The binder covers a mostly helical patch on a DUF3077 domain-containing protein from Pseudomonadaceae. One stretch of this surface offers a proline, a tyrosine and acidic side chains, while another presents a tryptophan and a leucine just before the polar tail of the chain. The binder is a nanobody of 121 residues. All structures and outcomes here are computed predictions, and none rests on a binding measurement.

Target sequence: MQSEAGQAVSDSGTENGFTPLRHDEPHCVIGYLSSASAPDLYDEATLRQSALLGVLCALSSAPASNELSPSSLQCCIQAIRILSEDAAALYAGAWQALQAERH

Starting nanobody: QVQLVESGGGLVQAGGSLRLSCTASGYKFYYKVEAWYRQAPGKERELVAAIFDDGPPGYADSVKGRFTISRDNTKNTVSLQMDSLKPEDTAVYYCNAYARKRYSGGTEDFWGQGTQVTVSS

Modelled complex:
């Protein structure tokens, strides 16, 4: 812990805190380390975006995609929502991390 | 060691334009993020614009539509085109670049010394 304290040591810079992924959800239990860097957050966002595009590509190109069961289709839709919302939140987090790095 | 050098600042009348440039010297680093910040007298430094990797540029709301950040890989230069300048844009503008530390997964960032932009009414 401790160790770093990016700029001059301050109480706000010493936490190994947790930043909720979605600020508009009370009690969001998914998030990221508050100390995560902007480039790391961006990488996590692009990873999820790439996964999302992969799912969309598979669904749009498979000849049997219209034959998915209703429950399988719902799972795919939910995966698309989760990846899309998480990527968006992580992109916003990367921007906020840049704003917090004033060194 | 990497040094970032800003240029292009100066005095301009409101409504005018300036183009800031930032050139890295020293090392050839893989930069994940390149950004411009500004700090007006008596205020906190604020992020103005940034480019991550191959992604689209991002802007602070106060400058969106008026400022354009761009990267020229052939010249290792990041530029900030500032149009429709207002007196509120008066500040020292700083270039910032981030590179991933090689194996540790952390980041290392570099700052220029700043260039003054003054917008008179």
């Amino acid at each position: 812990m401790q160790s770093e304290a990016g700029q001059a040591v301050s109480d706000s810079g010493t936490e190994n805190g947790f930043t909720p992924l979605r600020h508009d959800e009370p009690h969001c239990v998914i998030g990221y380390l508050s100390s995560a860097s902007a480039p790391d957050l961006y990488d996590e966002a692009t990873l999820r975006q790439s996964a999302l595009l992969g799912v969309l590509c598979a669904l749009s190109s498979a000849p049997a995609s219209n034959e998915l069961s209703p429950s399988s289709l719902q799972c795919c839709i939910q995966a698309i929502r989760i990846l899309s919302e998480d990527a968006a939140a992580l992109y916003a987090g990367a921007w906020q991390a840049l704003q917090a790095e004033r060194h | 060691q990497v040094q970032l050098v800003e240029s292009g600042g100066g005095l301009v009348q409101a409504g005018g334009s300036l183009r800031l440039s930032c050139t890295a010297s020293g090392y050839k680093f893989y930069y994940k993020v390149e950004a411009w910040y500004r700090q007006a007298p008596g205020k906190e430094r604020e992020l103005v614009a940034a480019i991550f990797d191959d992604g689209p540029p991002g802007y602070a709301d106060s400058v969106k539509g008026r400022f354009t950040i761009s990267r020229d890989n052939t010249k290792n230069t990041v530029s900030l085109q500032m149009d429709s300048l207002k007196p509120e844009d008066t500040a020292v503008y700083y270039c910032n670049a981030y590179a991933r530390k090689r194996y540790s997964g952390g980041t290392e960032d570099f700052w220029g010394q700043g260039t003054q932009v003054t917008v008179s009414s």

Residues are numbered sequentially along each chain, not by an antibody scheme. Every variant is built on and compared with the reference, the best design up to that point.

## Variant 1: Y59V

With Y59V in CDR2, the modelled interface stays about the same. The tyrosine only grazes target W95, and so does valine, which suggests that the ring contributes little. The starting design remains the reference.

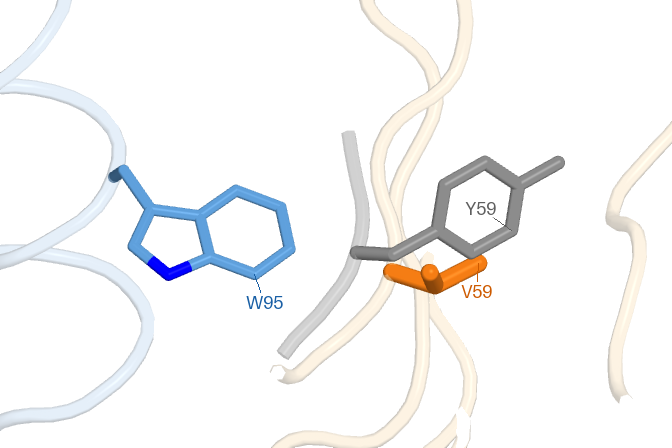
Y59V beside target W95, with the old side chain in gray, the new one in orange and target residues in blue. Throughout, dashed lines are the polar contacts of just the one model drawn; the text counts only contacts that most of the models share.

## Variant 2: Y59I + Y98F

Y59I + Y98F leaves the modelled interface essentially unchanged, and neither change is kept. Isoleucine again just brushes target W95. In CDR3, phenylalanine still rests against target P39 and L98 but lacks the hydroxyl that hydrogen-bonds to E101, so that bond looks dispensable.

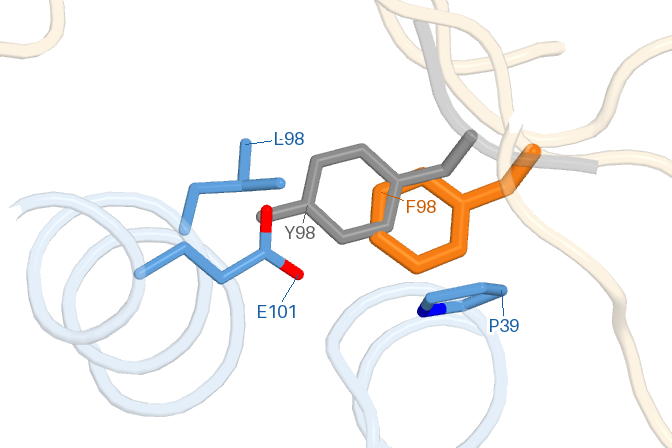
Y98F with target P39, L98 and E101.

## Variant 3: Y98W

Y98W improves the modelled interface and becomes the reference. Tryptophan gives up the tyrosine's contact with target L98 and its hydrogen bond to E101, and lies against S37, P39 and E101. Its broader ring system probably helps by spanning both stretches of the site.

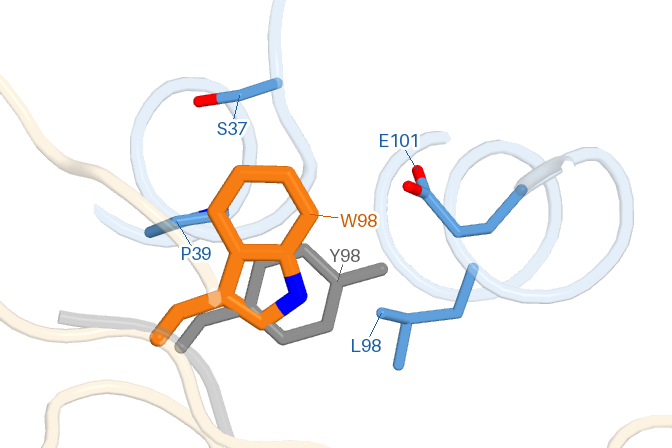
Y98W with target S37, P39, L98 and E101.

## Variant 4: F52I

The modelled interface deteriorates with F52I in CDR2, so phenylalanine stays. Its ring reaches target A38, Y42, A94 and L98, whereas isoleucine keeps only Y42 and L98. Elsewhere, binder D53 meets target Y42 and binder W111 leaves target H103. A shorter, branched side chain seems to fill this hydrophobic space less well.

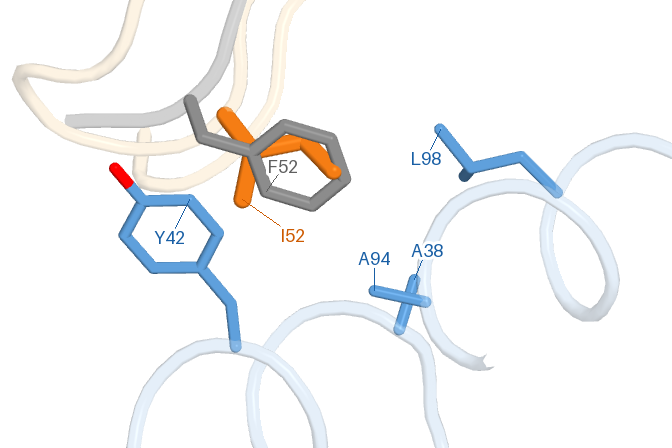
F52I with target A38, Y42, A94 and L98.

## Variant 5: V33F

V33F in CDR1 makes the modelled interface deteriorate sharply and is discarded. Valine nestles against target P39 and L98, but with phenylalanine the nanobody cannot be placed reliably. The ring may be too bulky, although there are no dependable new contacts to confirm that.

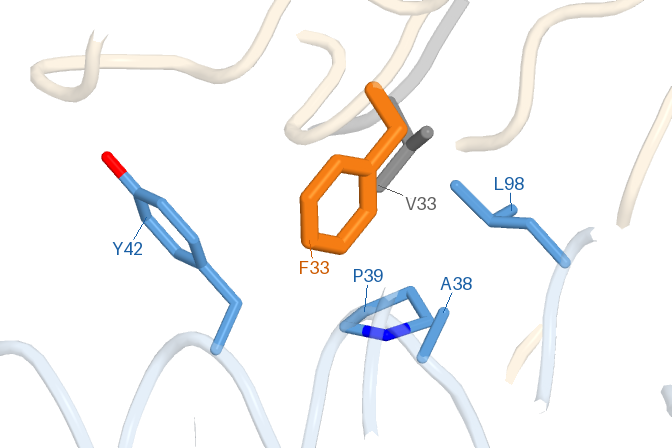
V33F with target A38, P39, Y42 and L98.

## Variant 6: P56N

P56N in CDR2 brings an improvement in the modelled interface and is carried forward. Proline has no consistent partner, while asparagine hydrogen-bonds to target Y42. Binder D54 also settles against Y42, as binder G55 loses its backbone hydrogen bond to that residue and binder F52 leaves target A38. The gain may come from the polar side chain, the freer backbone or both.

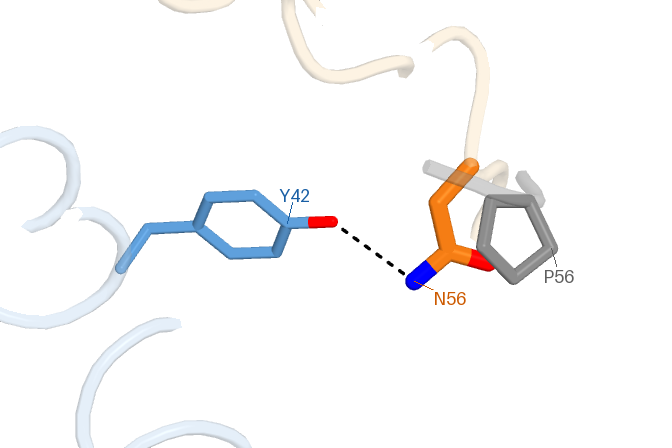
P56N with target Y42.

## Variant 7: T107Y + D109K

Together, T107Y + D109K in CDR3 improve the modelled interface, giving a new reference. Threonine touches target P39 and hydrogen-bonds to S37; tyrosine lies across P39, D40 and D43 and hydrogen-bonds to D43. At position 109, lysine turns a like-charge encounter with target E101 into a salt bridge.

The pair comes out ahead even though binder R100 loses its salt bridges to target D40 and D43, and binder V33 loses touch with target L98. Both changes make chemical sense, but this variant cannot divide the credit.

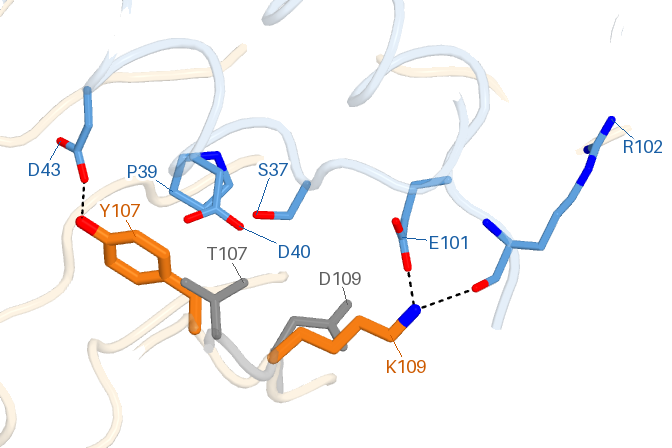
T107Y + D109K with target S37, P39, D40, D43, E101 and R102.

## Variant 8: Y59G

Y59G makes no real difference to the modelled interface and is not kept. Glycine loses the faint contact with target W95, which binder A50 and F52 now touch in place of binder L47. Binder V33 regains target L98, and binder W98 leaves target E101. The interface appears to absorb the loss of this whole side chain.

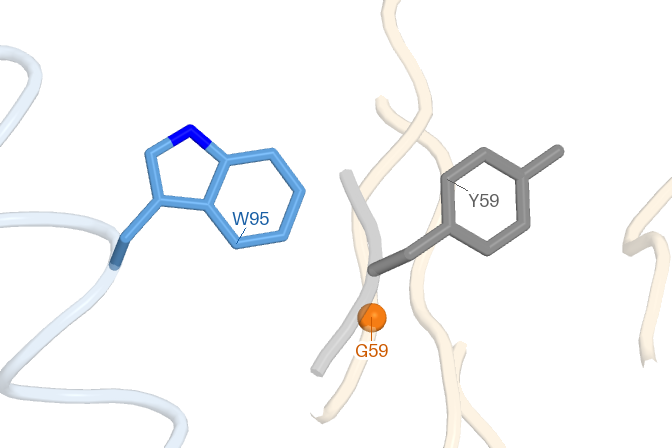
Y59G with target W95.

## Variant 9: F52Y

The modelled interface holds level with F52Y, and the reference stands. Tyrosine keeps the phenylalanine's contact with target Y42 but not with L98. Set beside the isoleucine result, this hints that an aromatic ring is what suits the position.

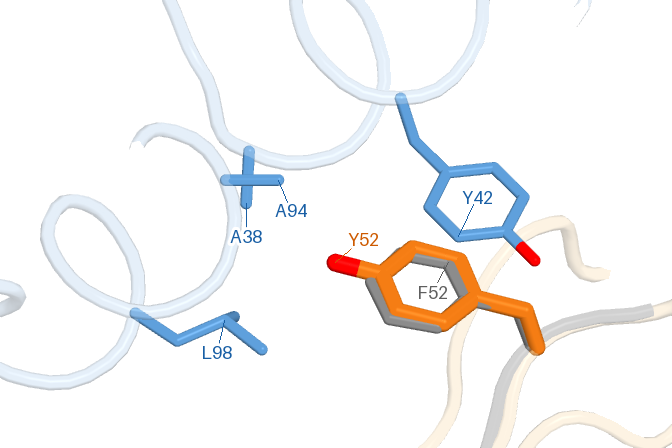
F52Y with target A38, Y42, A94 and L98, the old binder overlaid on the new pose.

## Variant 10: V33L

After V33L the modelled interface is much as before, so valine stays. In the reference it touches target P39; leucine adds L98, but binder F52 loses that same contact. There seems to be room for a slightly larger aliphatic side chain, with no net benefit.

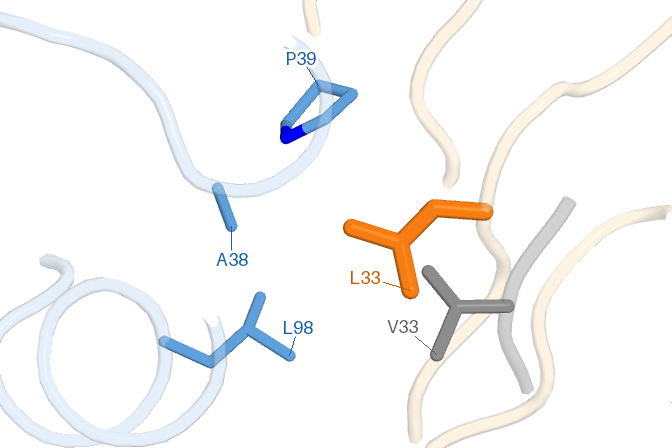
V33L with target A38, P39 and L98.

## Variant 11: Y107W

Y107W neither improves nor weakens the modelled interface appreciably, and is set aside. Tryptophan still covers target P39 and D40, but loses D43 and hydrogen-bonds to D40 instead. Either ring can apparently lie over the proline while donating a hydrogen bond to an aspartate.

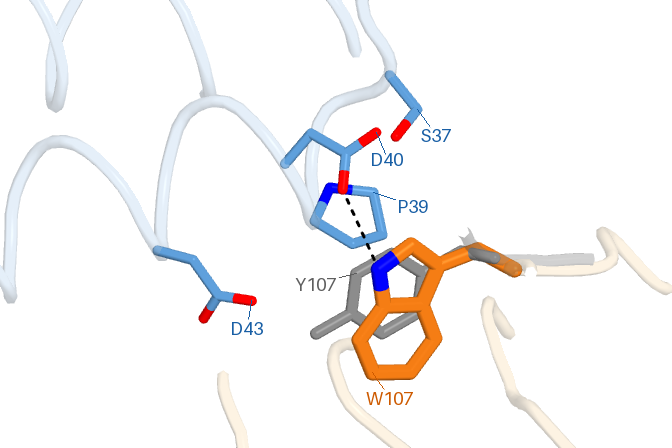
Y107W with target S37, P39, D40 and D43.

## Variant 12: K32H + F52M

With K32H + F52M the modelled interface deteriorates, and both changes are dropped. In CDR1, lysine rests on target P39 and forms a salt bridge with D43, while histidine only skims P39. Methionine keeps target Y42 but loses L98, which binder V33 picks up. Binder D54 also loses its packing against Y42, and binder N56 its hydrogen bond. Either change could be responsible.

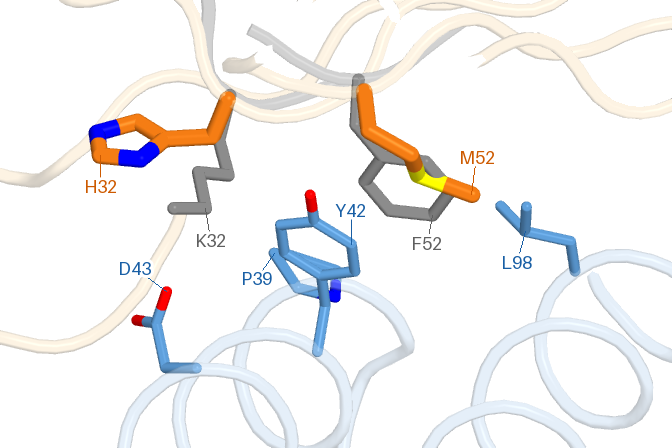
K32H + F52M with target P39, Y42, D43 and L98.

## Variant 13: K32Y + G58L

K32Y + G58L causes a large deterioration in the modelled interface and goes no further. Tyrosine keeps target P39 but replaces the salt bridge to D43 with packing and a hydrogen bond. In CDR2, leucine presses against target W95, which glycine hardly reaches, and binder W98 gains target L98.

These added contacts do not explain so large a setback. The lost charge may matter, as may the loss of glycine's backbone freedom.

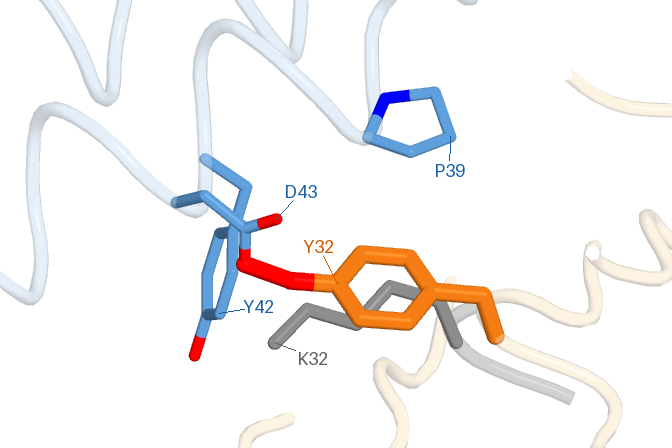
K32Y with target P39, Y42 and D43.

## Variant 14: N56S + G58L

The modelled interface also deteriorates with N56S + G58L, leaving the reference in place. Serine preserves the hydrogen bond to target Y42, and leucine again meets W95, so the contacts offer no clear cause. G58L is shared with the previous variant, which makes it a suspect, though it is never tested alone.

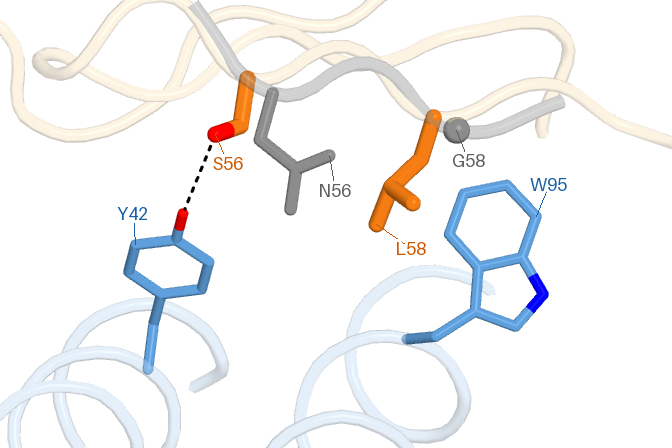
N56S + G58L with target Y42 and W95.

## Variant 15: K109S

K109S has little effect on the modelled interface, and lysine is retained. Serine gives up both the packing and the salt bridge with target E101, so neither appears essential. If position 109 contributes to the earlier gain, removing the aspartate's repulsion may be what counts.

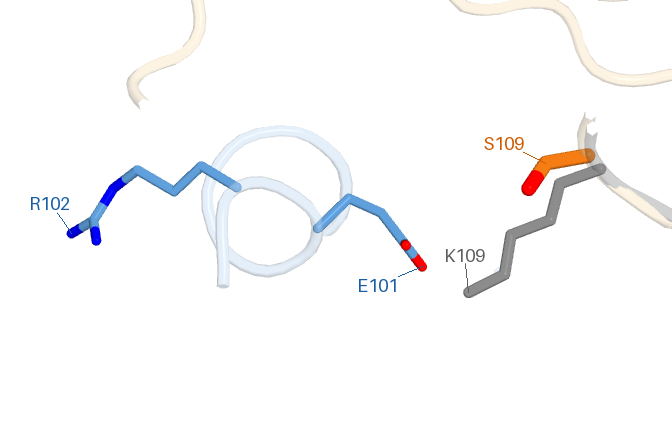
K109S with target E101 and R102.

## Variant 16: G106Q

With G106Q in CDR3, the modelled interface is effectively the same, and the change is not adopted. Neither glycine nor glutamine makes lasting contact with the target. Binder R100 recovers its salt bridge to target D43, without evident benefit.

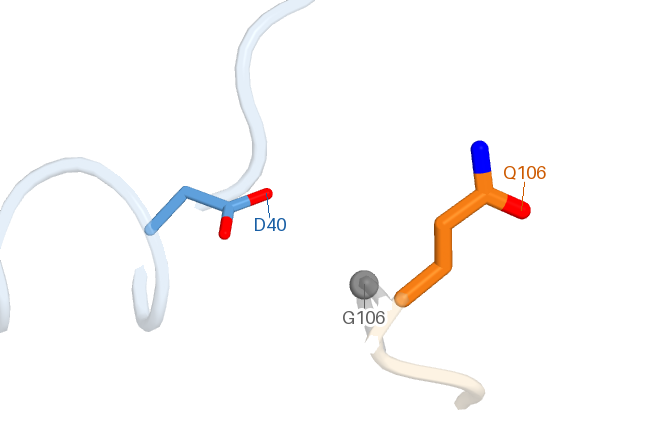
G106Q with target D40.

## Variant 17: K32I + D54W

K32I + D54W makes the modelled interface deteriorate, so the reference is unchanged. Isoleucine touches target P39 and Y42 but cannot form a salt bridge with D43. Aspartate 54 both rests against and hydrogen-bonds to target Y42, whereas tryptophan holds it only by a backbone hydrogen bond.

The neighbours shift too. Binder D53 gains a hydrogen bond to Y42 as N56 loses its own, V33 moves from target P39 to L98, F52 gains target A94, and binder W98 leaves target E101. The cost cannot be assigned to one change.

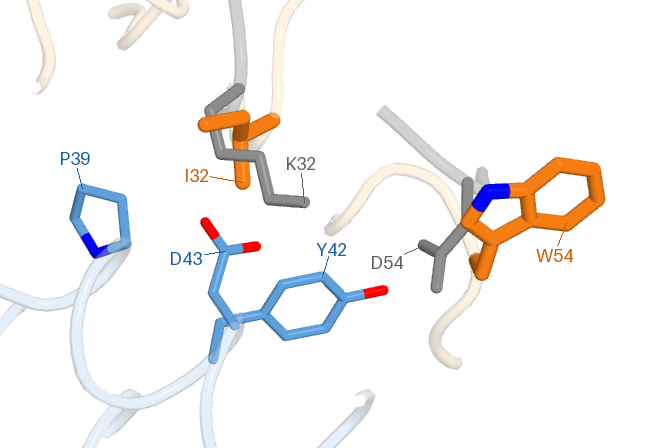
K32I + D54W with target P39, Y42 and D43.

## Variant 18: Y59W

Y59W leaves the modelled interface about where it was and is not kept. Even tryptophan only grazes target W95, while binder V33 regains target L98. From glycine to tryptophan, size at this position seems to matter little.

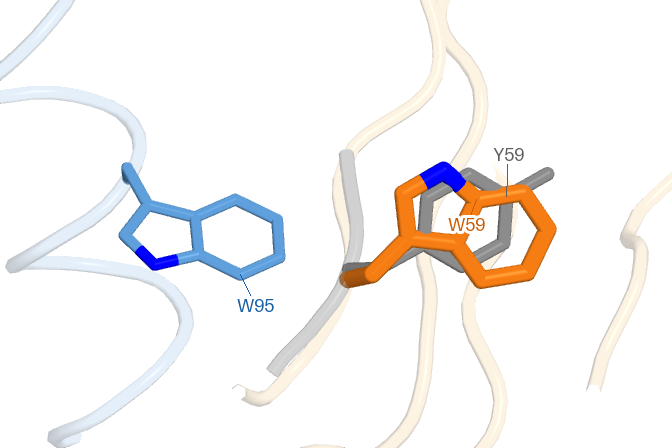
Y59W with target W95.

## What the target favors

The best design overall is variant 7, which carries Y98W + P56N + T107Y + D109K. Its modelled interface is greatly improved over the start, though the prediction is only moderately confident.

Final nanobody: QVQLVESGGGLVQAGGSLRLSCTASGYKFYYKVEAWYRQAPGKERELVAAIFDDGNPGYADSVKGRFTISRDNTKNTVSLQMDSLKPEDTAVYYCNAWARKRYSGGYEKFWGQGTQVTVSS

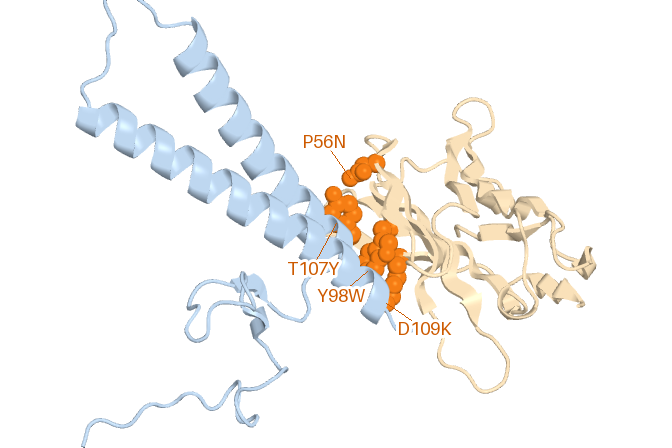
The final complex, with the target in pale blue, the binder in pale orange and side chains that differ from the start as orange spheres.

The predictions favor a binder that surrounds target P39, with tryptophan at 98, tyrosine or tryptophan at 107, and a modest aliphatic residue such as valine or leucine at 33. Around target Y42, they favor an aromatic ring at 52 and polar partners such as D54 and N56. The framework completes the interface: binder Y37 hydrogen-bonds to the backbone of target L98, L47 rests against target W95, L98 and Q99, and R45 and W111 meet target H103. These framework positions are never varied, so their preferences remain untested.

Near the target's acidic residues, the predictions favor keeping K32 opposite D43, although every replacement comes with a second change. Facing target E101, lysine or serine serves at 109, and an acidic residue is probably best avoided. Position 59 is tolerant, and 106 accepts glutamine. The predictions argue against phenylalanine at 33, isoleucine at 52 and, less certainly, leucine in place of G58.